Engineer: Which surface of the target does this minibinder cover?

Analyst: A patch of helices and neighbouring loops on 6-carboxy-5,6,7,8-tetrahydropterin synthase from Legionellaceae, where acidic side chains lie among histidines and nonpolar residues. Every structure and binding effect discussed here is computed rather than measured.

Engineer: The target sequence is: MHHLMLRKNFIAQHFLIGKDFGAENLRHSHHYSFELEIENTKLDPFNFLIDIVEVRTHIDQLISYFQDKILNELPEFKNQNPSLELFSKILWQKFNNHIELPVDSQITVRLWEDDIAQASYRENKCA

The 65-residue binder starts as: SFQLSSEDRAFILARRFARYQAIYGGDPEFERMKALFERIVREGRPPTDEEYEEFRAYFRELLNQ

That is our baseline until a mutation improves on it. The first step is Arg15Asn, in the binder's first helix. What happens?

Analyst: Arg15 forms a salt bridge with the target's Asp51 and rests against its Val53. With asparagine, predicted affinity is lower. The mutant cannot be placed reliably, so its contacts are unknown, but a short, neutral amide presumably cannot replace the charge pairing.

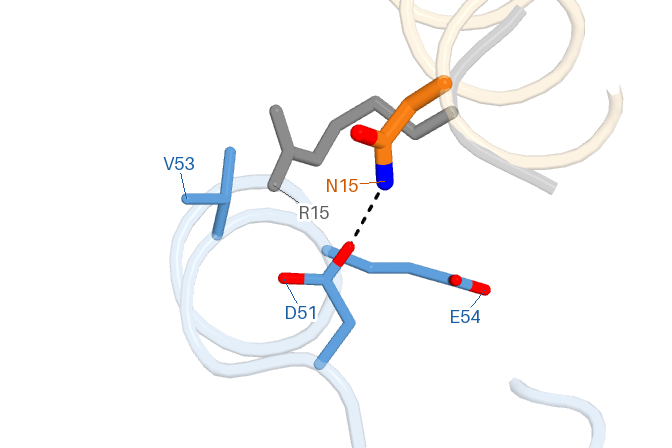
Arg15Asn is shown with the old side chain in gray, the new one in orange, and target residues Asp51, Val53 and Glu54 in blue. Each close-up shows one of several predicted models, with close polar atoms joined by dashes; the text goes by what most predictions agree on, which may be fewer bonds.

Engineer: What about Ser1Tyr, at the tip of the binder's opening loop?

Analyst: Ser1 only grazes the target's Tyr65, Glu76 and Lys94. Predicted affinity is about the same, and the baseline stays. The tyrosine makes a backbone hydrogen bond to target Tyr65, which apparently adds little at a chain end.

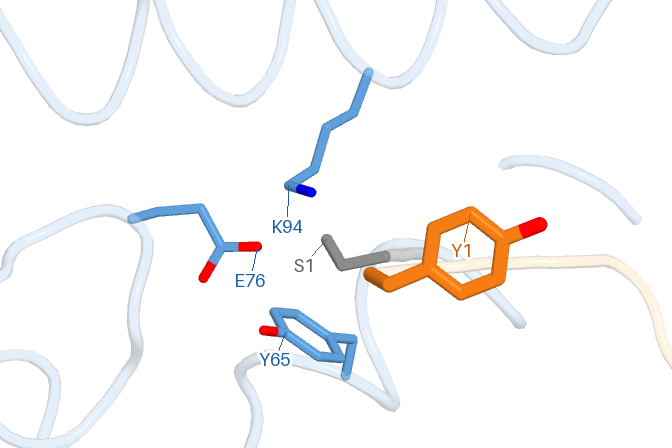
Ser1Tyr is shown beside target Tyr65, Glu76 and Lys94.

Engineer: And Ser1Gln?

Analyst: Replacing the same lightly engaged serine leaves predicted affinity essentially unchanged. Glutamine skims the same three target residues, while binder Phe2 loses a backbone hydrogen bond to target His98. Both substitutions suggest that this side chain matters little, and serine remains.

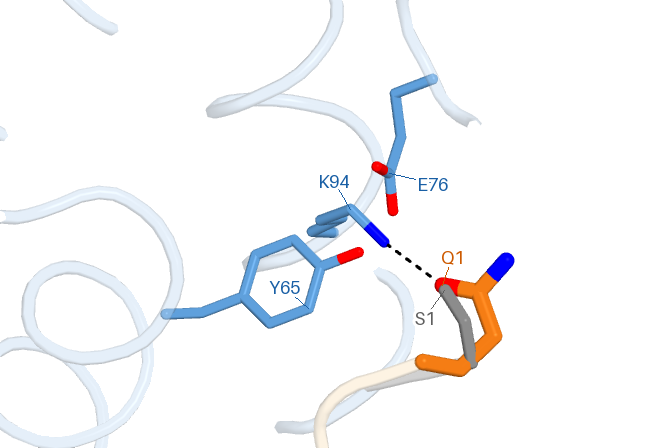
Ser1Gln appears with target Tyr65, Glu76 and Lys94.

Engineer: How does Arg16Lys fare, in the first helix?

Analyst: Arg16 makes salt bridges to the target's Glu54 and Glu100 and lies against the latter. Predicted affinity is higher with lysine, which joins the baseline. It keeps both bridges and now lies against Glu54, although binder Arg60 loses its bridge to Glu100. The slimmer cation may fit better between the two acids.

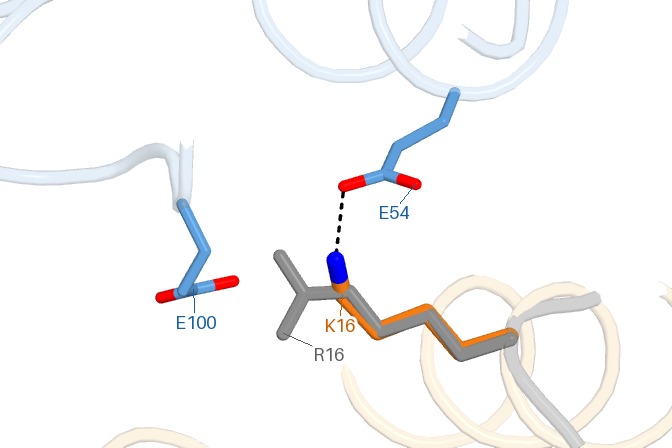
Arg16Lys is drawn with target Glu54 and Glu100.

Engineer: What does Leu63Lys do, in the binder's third helix?

Analyst: Leu63 nestles against target Glu100, Leu101 and Pro102, and shares a backbone-to-backbone hydrogen bond with Val103. The mutation gives lower predicted affinity. Lysine merely brushes Val103. Elsewhere, binder Lys16 trades its Glu100 salt bridge for a bond to that residue's backbone, and binder Arg19 loses contact with target Asp51. A charged tip probably suits this largely nonpolar loop poorly.

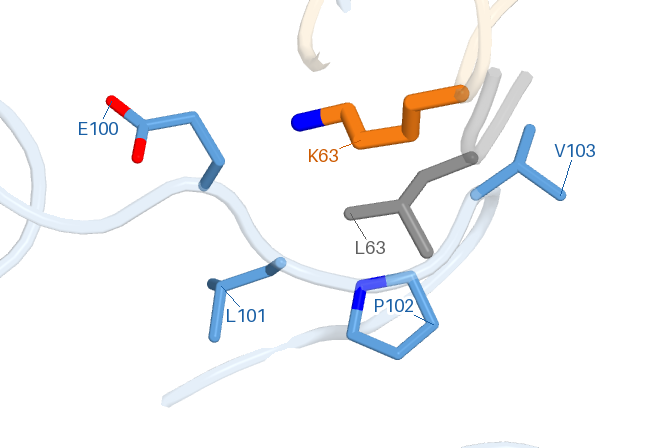
Leu63Lys is shown with target Glu100, Leu101, Pro102 and Val103.

Engineer: Back in the first helix, what about Ile23Tyr?

Analyst: In the baseline, Ile23 touches the target's Pro45 and Phe46. Predicted affinity comes out lower. Tyrosine keeps both contacts and adds a hydrogen bond to the Phe46 backbone, but binder Arg19 and Leu63 lose their respective contacts with target Ile50 and Pro102. Making room for the ring may shift the binder at a cost elsewhere.

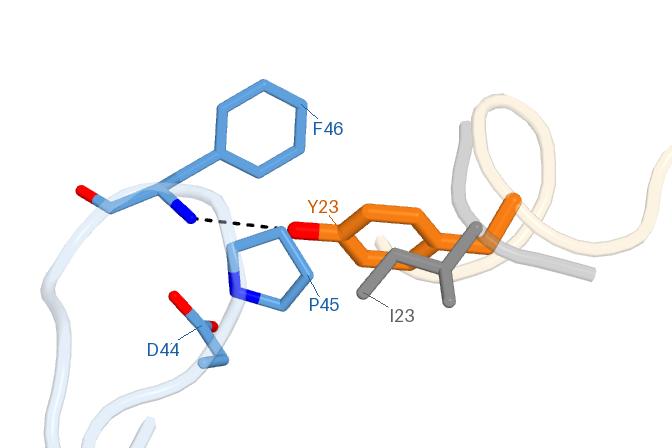
Ile23Tyr appears beside target Asp44, Pro45 and Phe46.

Engineer: And Arg19Asn, one helical turn away?

Analyst: Arg19 forms a salt bridge with target Asp44 and leans on Ile50 and Asp51. Here predicted affinity is lower. Asparagine hydrogen-bonds to Asp51 but gives up the Asp44 bridge, and the bridge to target Glu100 passes from binder Lys16 to Arg60. The position seems to need arginine's reach and charge.

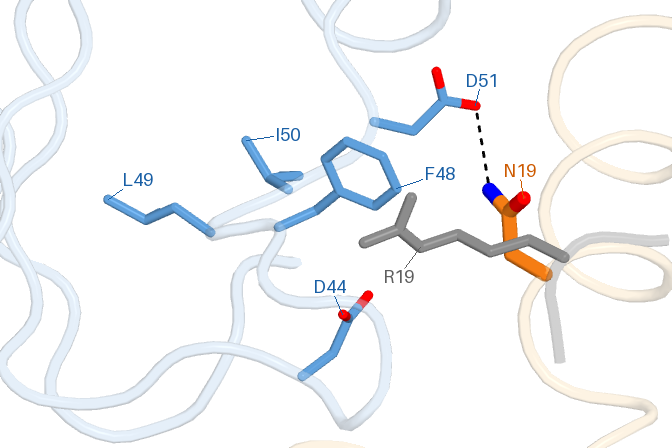
Arg19Asn is drawn with target Asp44, Ile50 and Asp51.

Engineer: What comes of Asn64Arg, near the end of the third helix?

Analyst: Asn64 sits against the target's Val103. There is no appreciable change in predicted affinity, so asparagine stays. Arginine hardly reaches Val103, suggesting that this contact contributes little.

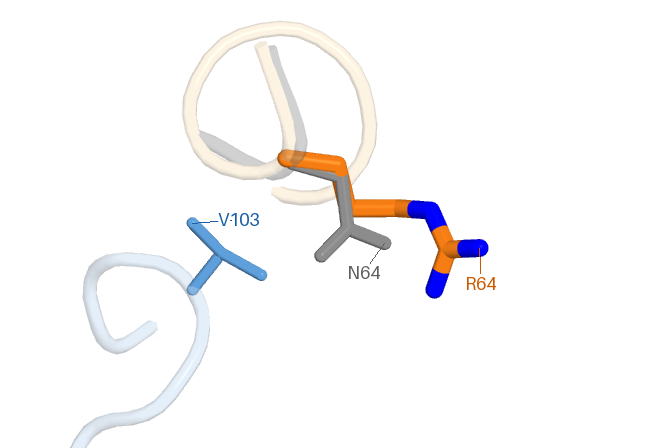
Asn64Arg is shown next to target Val103.

Engineer: How about Arg19Gln?

Analyst: This again removes the arginine that pairs with target Asp44 and touches Ile50 and Asp51. Predicted affinity is far lower. No dependable binding arrangement emerges, so contacts cannot explain why glutamine costs more than asparagine. Both amides are neutral, however, which points to the charge as important.

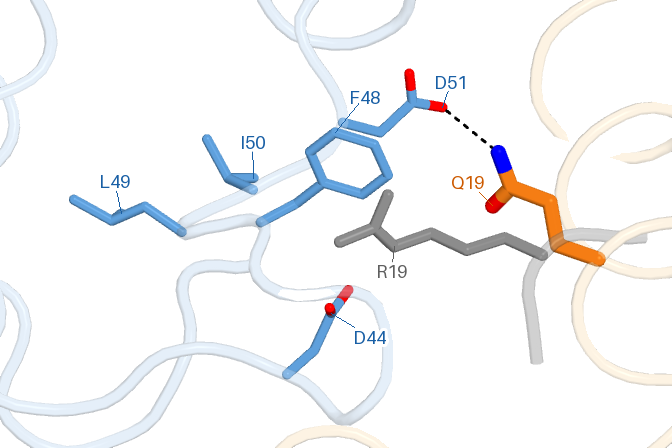
Arg19Gln appears with target Asp44, Ile50 and Asp51.

Engineer: What happens with Leu63Ala?

Analyst: Leucine covers the target loop from Glu100 to Pro102 and bonds through its backbone to Val103. Alanine leaves predicted affinity much lower. The backbone bond survives, but the side-chain packing disappears, and binder Ile12 and Arg56 lose touch with target His58 and His98, respectively. Together with the lysine result, this suggests a need for nonpolar bulk.

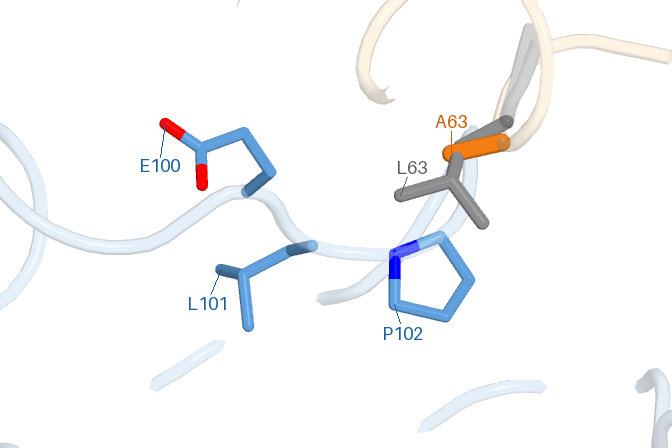
Leu63Ala is drawn beside target Glu100, Leu101 and Pro102.

Engineer: And Leu4Tyr, in the opening loop?

Analyst: Leu4 rests on the target's His58 and Gln61. Predicted affinity is far higher, and Tyr4 joins Lys16 in the baseline. Tyrosine retains both contacts, reaches target His98 and hydrogen-bonds to His58. A flat ring with a polar tip plausibly suits these histidines better than leucine does.

The binder's other contacts adjust too. Its Arg15 now touches target Glu54, its Lys16 exchanges the Glu100 bridge for a bond to that residue's backbone, and its Arg19 leaves target Asp51 and bonds to the Leu49 backbone. Its Leu63 also loses target Pro102, so the effect may not be purely local.

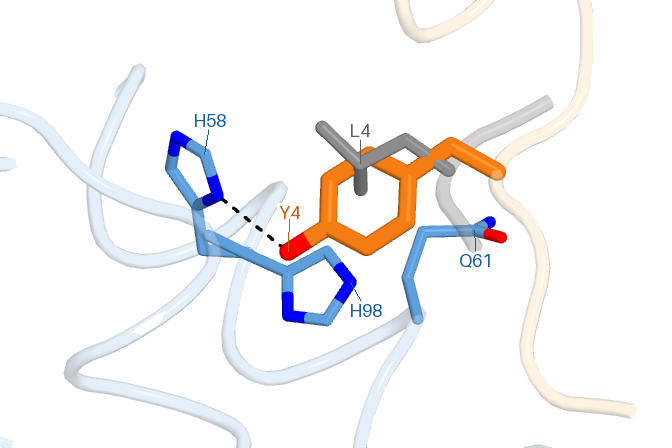
Leu4Tyr is shown with target His58, Gln61 and His98.

Engineer: The next step is Asn64Leu. How does it compare?

Analyst: In this baseline, Asn64 has only a glancing contact with target Val103. Leucine lowers predicted affinity. It scarcely touches Val103 either, and binder Arg15 loses contact with target Glu54. The local contacts offer no clear explanation, though an exposed position might prefer polar residues such as asparagine and arginine.

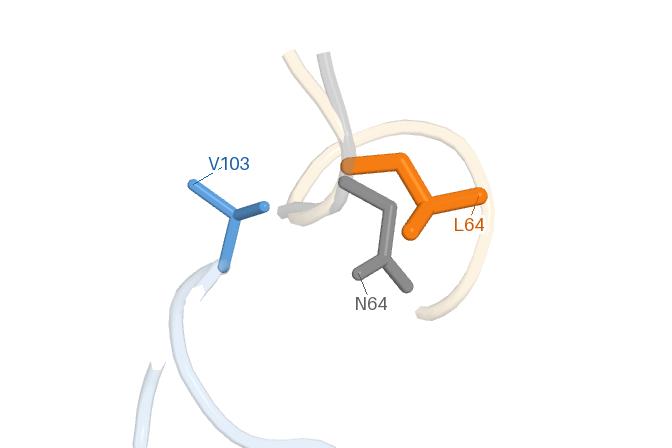
Asn64Leu appears next to target Val103.

Engineer: What about Ile12Asn, in the first helix?

Analyst: Ile12 fits against the target's Glu54, Thr57 and His58. With this mutation, predicted affinity is far lower. Asparagine keeps only His58 of those three and adds a hydrogen bond to target Gln61. Binder Asp8 loses target Thr57, and binder Arg60 loses the Glu100 bridge it has in this baseline. New contacts from binder Phe2 to target Glu76 and from binder Ile23 to target Phe46 do not compensate. Burying a branched hydrocarbon against this helix is probably worth more than the polar bond.

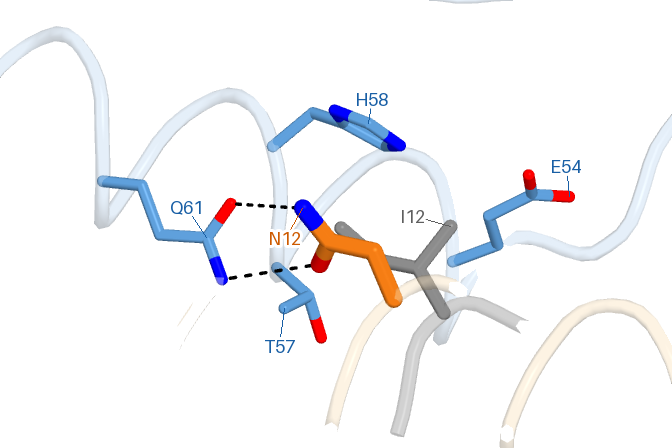
Ile12Asn is drawn with target Glu54, Thr57, His58 and Gln61.

Engineer: And Asp8Ala, a turn earlier?

Analyst: Asp8 touches target Thr57 and Gln61 and hydrogen-bonds to the latter. Predicted affinity is higher, so alanine is carried forward. It touches only Gln61, which gains a backbone hydrogen bond with binder Ser5, while binder Arg19 loses a bond to the backbone of target Ile50. Removing a negative charge near an acidic surface may help, as may leaving room for Gln61 to meet the binder's loop.

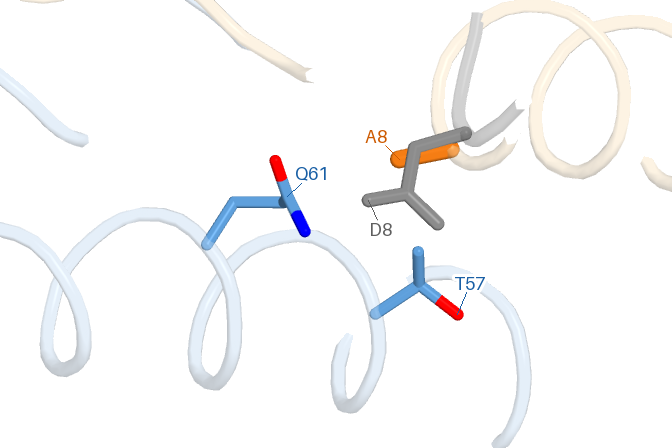
Asp8Ala is shown beside target Thr57 and Gln61.

Engineer: What does Phe11His do, in the same helix?

Analyst: Phe11 lies across the target's Val53 and Thr57. Predicted affinity holds roughly level, and phenylalanine stays. Histidine keeps only the Thr57 contact, so a ring against that residue may be enough.

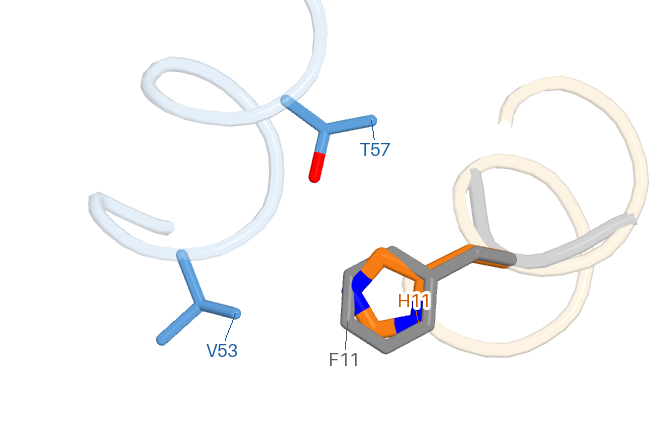
Phe11His appears with target Val53 and Thr57.

Engineer: And Lys16His?

Analyst: Lys16 lies along target Glu54, forms a salt bridge with it and hydrogen-bonds to the Glu100 backbone. The result is lower predicted affinity. Histidine still touches Glu54, but a hydrogen bond replaces the bridge and the Glu100 link is gone. Binder Arg15 loses Glu54, while binder Leu63 regains target Pro102. Being shorter and mostly neutral, histidine probably cannot engage both glutamates as lysine and arginine do.

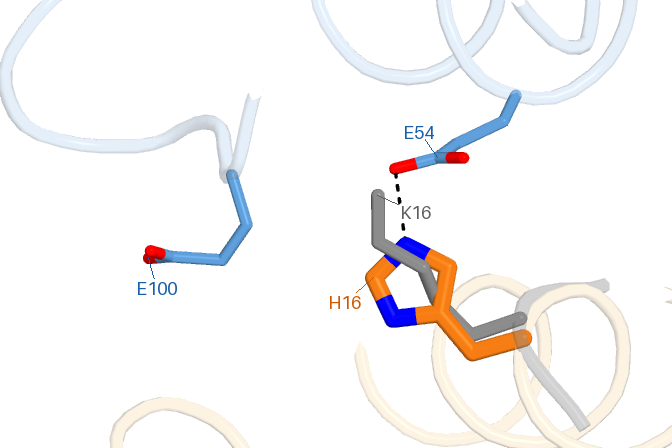
Lys16His is drawn with target Glu54 and Glu100.

Engineer: Which design is best overall?

Analyst: The one carrying Leu4Tyr, Asp8Ala and Arg16Lys. Its predicted affinity is far higher than the starting design's, and its interface is modelled with confidence.

Its sequence is: SFQYSSEARAFILARKFARYQAIYGGDPEFERMKALFERIVREGRPPTDEEYEEFRAYFRELLNQ

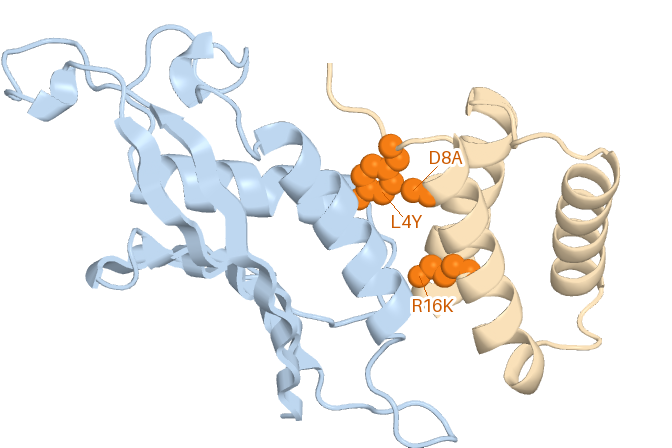
The final complex shows the target in pale blue and the binder in pale orange, with side chains that differ from the start as orange spheres.

Engineer: So what does this target want from a binder?

Analyst: The predictions favor long, positive side chains along the first helix: binder Arg15 facing target Asp51, Lys16 facing Glu54 and Glu100, and Arg19 facing Asp44. They also favor nonpolar bulk at binder Ile12, against the target's Thr57 and His58, and at binder Leu63, against the loop around its Leu101. The largest predicted gain comes from tyrosine at binder position 4, where it meets target His58 and His98. Small, neutral alanine is preferred to aspartate at position 8, while positions 1 and 11 tolerate the substitutions tried.

The predictions argue against neutral amides at binder positions 15 and 19, histidine at 16, a polar residue at 12, and a small or charged one at 63. They also disfavor tyrosine at 23 and leucine at 64. An added hydrogen bond alone is a poor guide on this surface, since predicted affinity can still be lower when that bond comes at the expense of a salt bridge or nonpolar packing.